# A minibinder for a CCA-adding enzyme domain

The starting design is a 68-residue minibinder with three helices. Its target is the CCA-adding enzyme C-terminal domain-containing protein from Geomicrobium sp. JCM 19038, possibly just one domain of it. Every structure and outcome here comes from a model, not an experiment.

Target: MPTDVELFYEGLVNHLTAENVHRAMTAQGRSRHKELVKRFNQLPIQSLRDLAITPTQMIKELHVKPGPWIQRLLHTLAVFVINKEIVNDKKLLLHKARELYDETSIT

Starting design: SRELSAEQRRAVLGVLAAALSAILRAAREAARSGEPSEEVRRLSRLLERLQDENGLTYEEVVAEYRRQ

This is the structural model for those sequences.
Amino acid sequence: MPTDVELFYEGLVNHLTAENVHRAMTAQGRSRHKELVKRFNQLPIQSLRDLAITPTQMIKELHVKPGPWIQRLLHTLAVFVINKEIVNDKKLLLHKARELYDETSIT
Amino acid sequence: SRELSAEQRRAVLGVLAAALSAILRAAREAARSGEPSEEVRRLSRLLERLQDENGLTYEEVVAEYRRQ
Repeated sequence: MPTDVELFYEGLVNHLTAENVHRAMTAQGRSRHKELVKRFNQLPIQSLRDLAITPTQMIKELHVKPGPWIQRLLHTLAVFVINKEIVNDKKLLLHKARELYDETSIT
Repeated sequence: SRELSAEQRRAVLGVLAAALSAILRAAREAARSGEPSEEVRRLSRLLERLQDENGLTYEEVVAEYRRQ
């Protein structure tokens, strides 16, 4: 059984490549697929768009410049939410984003 | 098998680069603790499987990771 993070990443790829999932399915694979789809829909989020914070809000609230780091930080926040380490809440996500941003800037 | 479009390849590489980022974070945490990480092992296997299933190479994933 995959972890919630594994399910999240596989679910994202499956949405981008939907036909690949159907090609490989056996009867046992179809039953497991239904279970995994149900679990995926029960995750706290199903995409980065479900996060309570947006790229614009991060730039504005953290007083930082736009850049490629935004996407990476959003994915990291998503992992914390998927693992239920942080609730999907704007204030908590901003606090964590600041910590992660400062951590990468120190090195 | 069905080939990915150029747009699909870029999008999938973006997700796999994020998975690589999670692996590297877990690896840094494991190094600080001095213990092997089950998370590193599982995510690495997932990354390899998704690469193979979609005809993508580790070099492409690393390149995308560095671009982000």

The binder's first helix lies along the target's Tyr9, Leu12, Val13 and Leu16 and reaches His75 and Thr76. Its second helix forms salt bridges with the target's Glu6 and Glu10, and its third touches the target's Arg72. Changes always refer to binder residues.

## The opening loop and first helix

Trial 1. Can E3R be regarded as beneficial for engaging the target?

Prediction: No, it is strongly detrimental. The binder's Glu3 sits in a loop with no steady target contact, yet with arginine there the model finds no reliable pose. The charge is reversed, but the contacts do not explain the loss.

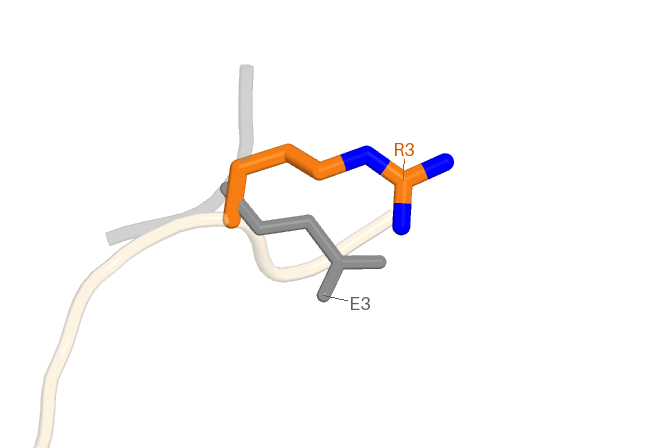
E3R overlaid on the earlier pose, with the old side chain gray, the new one orange and no target residue (otherwise blue) close enough to draw. The close-ups each come from a single predicted structure, whose polar contacts are dashed; the description keeps to bonds found in a majority of the models.

Trial 2. Is the A19L variant expected to bind more tightly than the best design so far?

Prediction: Yes, more tightly. The binder's Ala19, in the first helix, rests against the target's Tyr9. Leucine keeps that contact, and the binder's Val15 now reaches the same ring. The larger nonpolar side chain probably covers the aromatic surface more fully. A19L is carried forward.

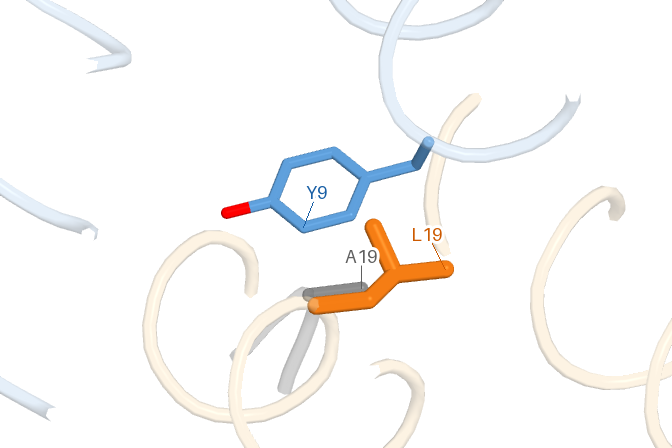
A19L beside the target's Tyr9.

Trial 3. Relative to the best design so far, would A18L with L43K raise or lower binding?

Prediction: Lower it sharply, most likely. The binder's Ala18 lies against the target's His75, and its Leu43, in the second helix, against the target's Val5. The variant has no dependable placement. Leucine may crowd the histidine, or lysine may bring charge to a nonpolar contact; the trial cannot separate these.

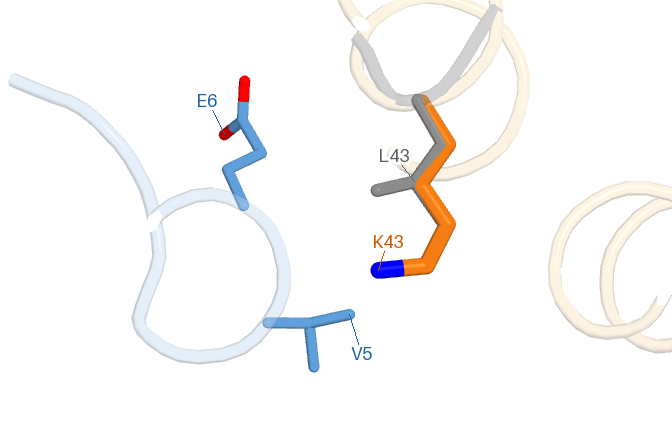
L43K overlaid on the earlier pose, near the target's Val5 and Glu6.

Trial 4. If V15P and L19Y were adopted, would they be worth keeping?

Prediction: No, binding declines steeply. The binder's Val15 nestles among the target's Tyr9, Leu12 and Val13, while its Leu19 also meets Tyr9. With both replaced, no convincing complex emerges. Proline lacks the backbone hydrogen a helix needs, and tyrosine may be too bulky, so either could be responsible.

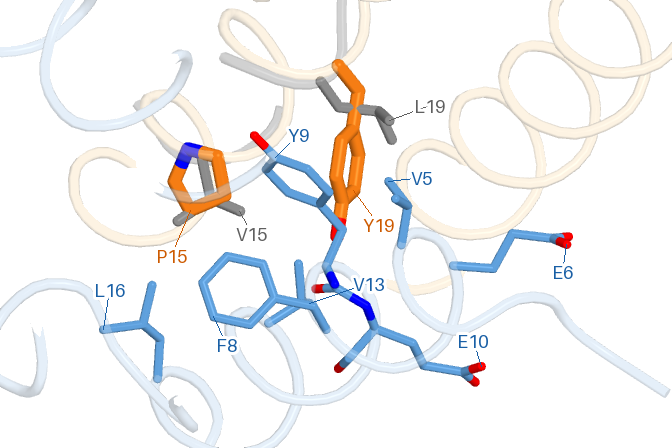
V15P and L19Y overlaid on the earlier pose, with target residues including Tyr9, Val13 and Leu16.

## Polar contacts and the flanking helices

Trial 5. Does R49H with R67Y help or harm predicted binding?

Prediction: It harms it greatly. The binder's Arg49, in the second helix, forms a salt bridge with the target's Glu10, though it also lies near the target's Arg23. The binder's Arg67, in the third helix, only grazes the target's Pro68. The variant's pose is unreliable. Short, mostly neutral histidine is a poor substitute in a salt bridge, which makes it the likelier cause, though it is not tested alone.

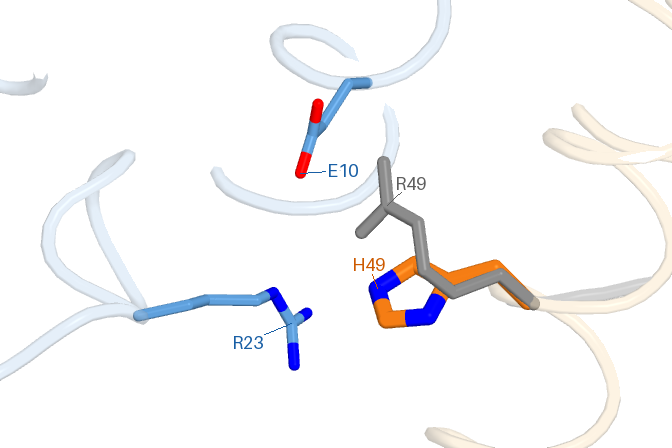
R49H overlaid on the earlier pose, near the target's Glu10 and Arg23.

Trial 6. What is the expected binding outcome of Y65R?

Prediction: Probably diminished binding. The binder's Tyr65, in the third helix, leans on the target's Arg72 and makes a backbone hydrogen bond with it. The new arginine holds no steady contact. Losing that attachment plausibly accounts for the decline in this design.

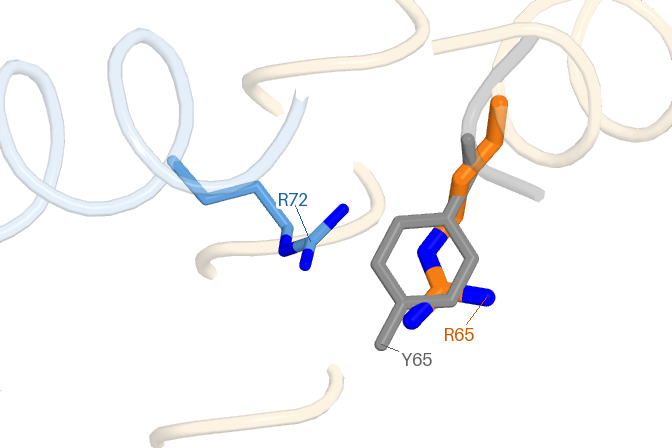
Y65R beside the target's Arg72.

Trial 7. Can Q8W be considered beneficial for binding?

Prediction: No, it is highly detrimental. The binder's Gln8, early in the first helix, hydrogen-bonds to the backbone of the target's Leu16. With tryptophan, the model cannot place the binder with confidence. A large, rigid ring probably cannot reproduce the reach and angle of glutamine's amide.

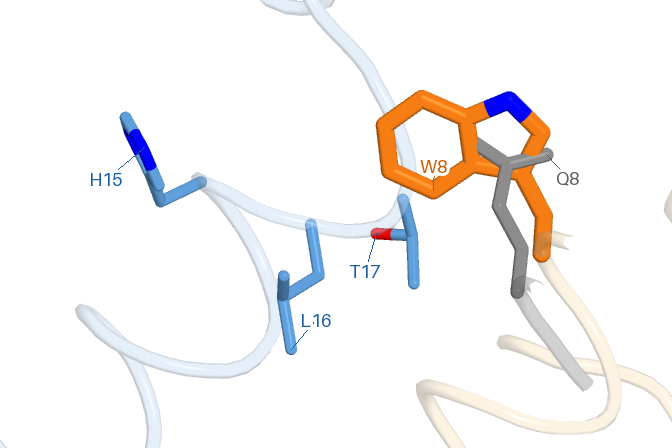
Q8W near the target's His15, Leu16 and Thr17.

Trial 8. Should L19Y with Y65W bind more tightly than the best design so far?

Prediction: No, far less tightly. The binder's Leu19 covers the target's Tyr9 and its Tyr65 holds the target's Arg72; enlarging both leaves no trustworthy pose. Both variants containing Tyr19 fare badly, which suggests limited room there, but each also carries another change.

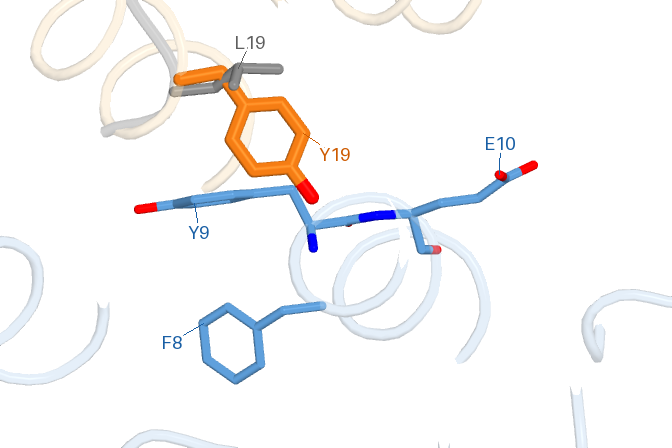
L19Y overlaid on the earlier pose, near the target's Phe8, Tyr9 and Glu10.

Trial 9. Would R42Y with N54M be expected to raise or lower binding?

Prediction: Lower it substantially, most likely. The binder's Arg42 lies against the target's Thr3 and Glu6, forms a salt bridge with Glu6 and hydrogen-bonds to the Met1 backbone. The binder's Asn54, also in the second helix, just brushes the target's Val13 and Thr17. No clear pose survives. Tyrosine cannot supply the positive charge, a plausible cause, although methionine may contribute.

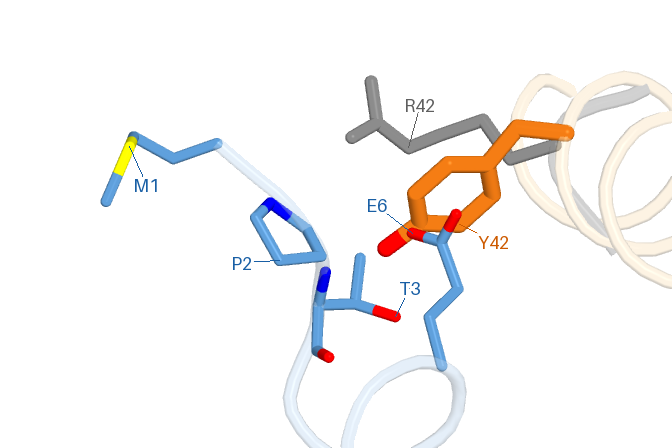
R42Y overlaid on the earlier pose, near the target's Met1, Pro2, Thr3 and Glu6.

## The first helix's far end and the interface edges

Trial 10. Would E3R and R25F be worth keeping together?

Prediction: Yes, binding improves. Binder position 3 still has no steady partner. The binder's Arg25 touches the target's Thr76, whereas Phe25 also reaches Phe80 and Leu100, a nonpolar patch suited to an aromatic ring. Elsewhere, the binder's Arg2 gains a hydrogen bond to the target's Thr17 and its Ser21 meets the target's His75. Against that, its Val15 leaves the target's Tyr9 and its Glu29 approaches the target's like-charged Glu103.

Since E3R alone fared badly, Phe25 is the likelier source of the gain, but it is never tested by itself. Both changes are carried forward.

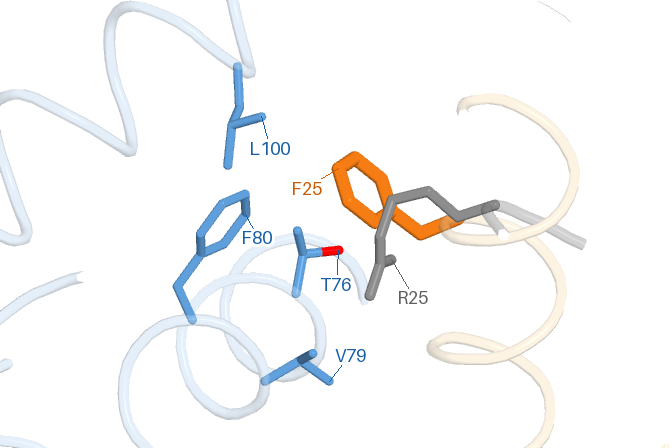
R25F among the target's Thr76, Val79, Phe80 and Leu100.

Trial 11. Do L4G and Y65N help or harm the modelled binding?

Prediction: They harm it badly. The binder's Leu4, in the opening loop, rests on the target's Thr17, and glycine gives that up. Asn65 only skims the target's Arg72, where tyrosine lay against it. The binder also loses Arg2's hydrogen bond to the target's Thr17 and Ala18's contact with the target's Tyr9. A floppier loop and a looser third helix may both contribute.

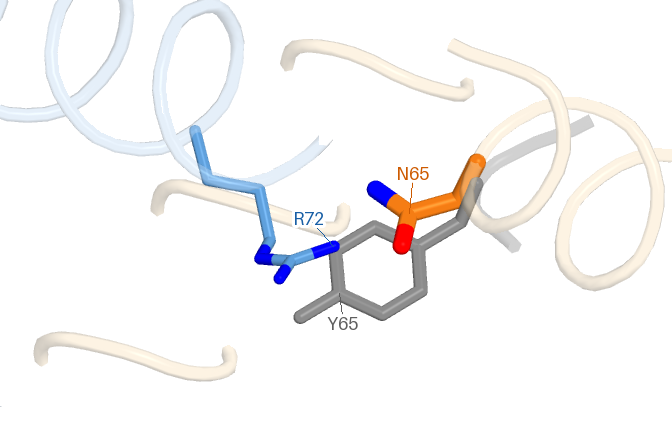
Y65N beside the target's Arg72.

Trial 12. What binding outcome is expected from A22V with Y65R?

Prediction: Probably improved binding. The binder's Ala22, in the first helix, scarcely reaches the target's Tyr9 and Val79. Valine fits against both and against His75, apparently filling a gap. The binder's Arg65 keeps tyrosine's contact with the target's Arg72 and adds a backbone hydrogen bond, despite the like charges. The binder's Arg42 gains contact with the target's Thr3, while its Ala18 and Ser21 lose the target's Tyr9 and His75, respectively.

Y65R alone was unfavorable earlier, which points toward valine, but Arg65 sits differently here and the credit remains uncertain. Both changes are carried forward.

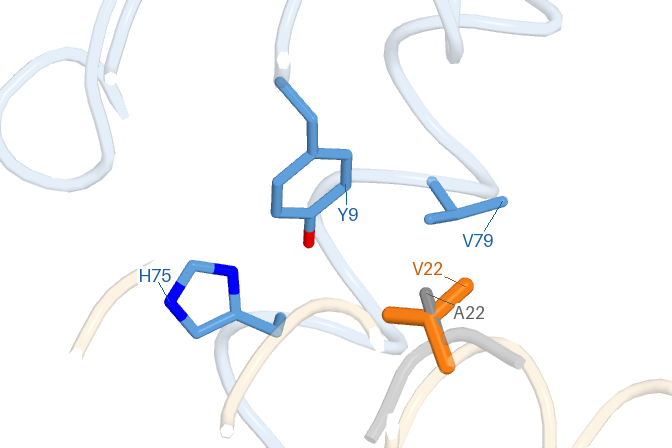
A22V among the target's Tyr9, His75 and Val79.

Trial 13. Can Q8N with L43H be regarded as beneficial?

Prediction: No, the pair is very detrimental. Asparagine, shorter than the binder's Gln8, loses the hydrogen bond to the target's Leu16 backbone. The binder's His43 retains leucine's contact with the target's Val5 but not Glu6. The binder's Val22 also leaves the target's Tyr9, and its Arg32 loses a salt bridge to the target's Glu103. New contacts from the binder's Ser21 and Phe25 to the target's Arg72 and Ile106, respectively, do not appear to compensate. Either change could be at fault.

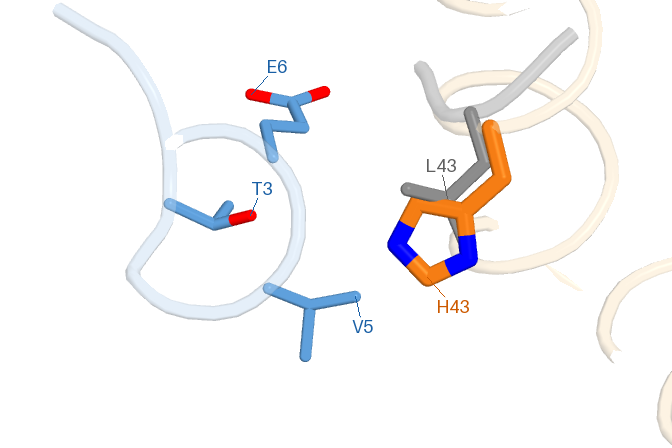
L43H near the target's Thr3, Val5 and Glu6.

## The loop and helix contacts around Thr17, Arg72 and Tyr9 of the target

Trial 14. Is the variant with R3K and L4A expected to bind more tightly than the best design so far?

Prediction: No, about as tightly. Like arginine, the binder's Lys3 has no steady partner. The binder loses both Leu4's contact and Arg2's hydrogen bond with the target's Thr17, while its Ser21 settles against the target's Arg72. These loop contacts seem dispensable, so their loss alone is unlikely to explain trial 11. Neither change is kept.

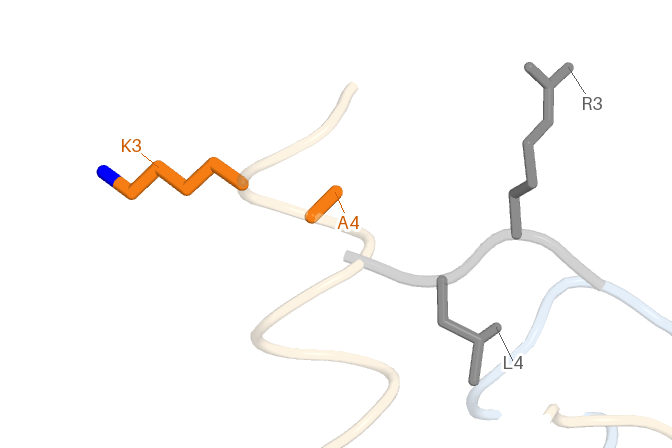
L4A and R3K, with the old binder overlaid on the new pose and no target residue close enough to draw.

Trial 15. Would R2Y with R65D raise or lower predicted binding?

Prediction: Neither; binding likely stays about level. Tyrosine gives up the binder's Arg2 contacts with the target's Thr17. The binder's Asp65 keeps the backbone hydrogen bond to the target's Arg72 and replaces a like-charge pairing with a salt bridge. The binder's Ser21 also meets that arginine, but its Arg32 loses the target's Glu103. Gains and losses may cancel, or these edge contacts may matter little. Neither change is kept.

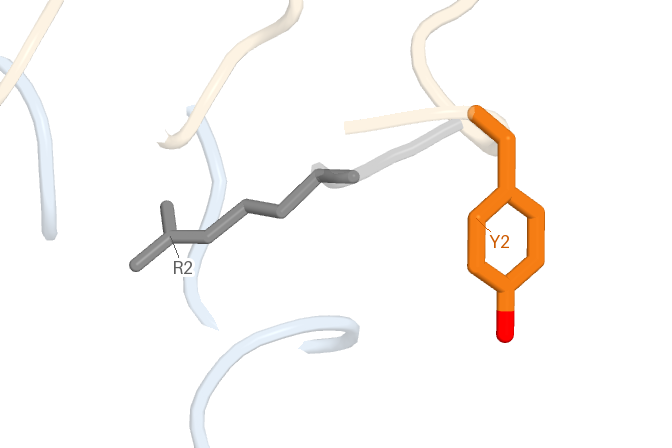
R2Y, with the old binder overlaid on the new pose and no target residue close enough to draw.

Trial 16. If L19R were adopted, would it be worth keeping?

Prediction: No, binding falls sharply. The binder's Leu19 sits against the target's Tyr9, and arginine leaves the model without a credible pose. Although arginine can pair with aromatic rings, a long, charged side chain probably fits poorly in this nonpolar seam.

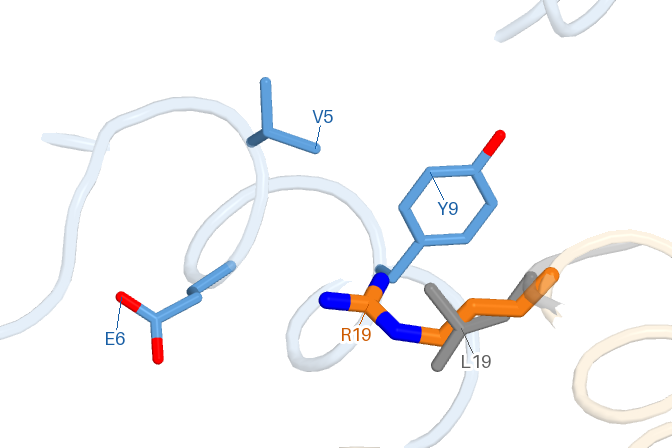
L19R overlaid on the earlier pose, near the target's Val5, Glu6 and Tyr9.

Trial 17. Does S21P help or harm expected binding?

Prediction: It harms it severely. The binder's Ser21 makes only glancing contact with the target's Arg72, yet with proline no reliable complex is found. Proline probably distorts the first helix, which carries the neighboring Leu19, Val22 and Phe25.

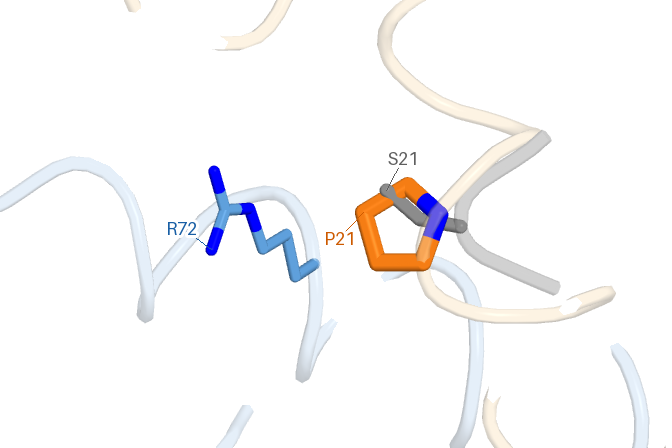
S21P overlaid on the earlier pose, near the target's Arg72.

## What this target wants from a binder

The best design overall comes from trial 12 and carries E3R, A19L, A22V, R25F and Y65R. It is predicted to bind far better than the start, with a confidently modelled interface.

Final design: SRRLSAEQRRAVLGVLAALLSVILFAAREAARSGEPSEEVRRLSRLLERLQDENGLTYEEVVAERRRQ

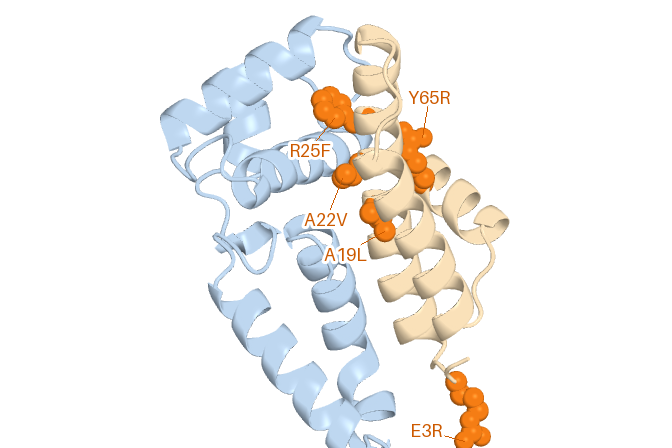
The final complex, with the target pale blue, the binder pale orange and the side chains that differ from the start as orange spheres.

The predictions favor an unbroken first helix with a nonpolar face. The binder's Ala11, Val12 and Val15 cover the target's Leu12, Val13 and Leu16, and its small Ala18 meets the target's His75. Leucine at binder position 19, against the target's Tyr9, is the only gain shown by a single change. The favored design also has Val22 among the target's Tyr9, His75 and Val79, and Phe25 on the target's Thr76, Phe80 and Leu100, though each arrived with another change.

Around that face, the predictions favor keeping the binder's Gln8 for the target's Leu16 backbone, its Leu43 for the target's Val5, and its Arg42 and Arg49 for the target's Glu6 and Glu10. The evidence for the last three comes only from paired changes. The opening loop and binder position 65 can tolerate variety, but their effects depend on the surrounding design.

The predictions argue against proline in the first helix, arginine and probably tyrosine at binder position 19, tryptophan at position 8, and giving up the positive charges that face the target's glutamates.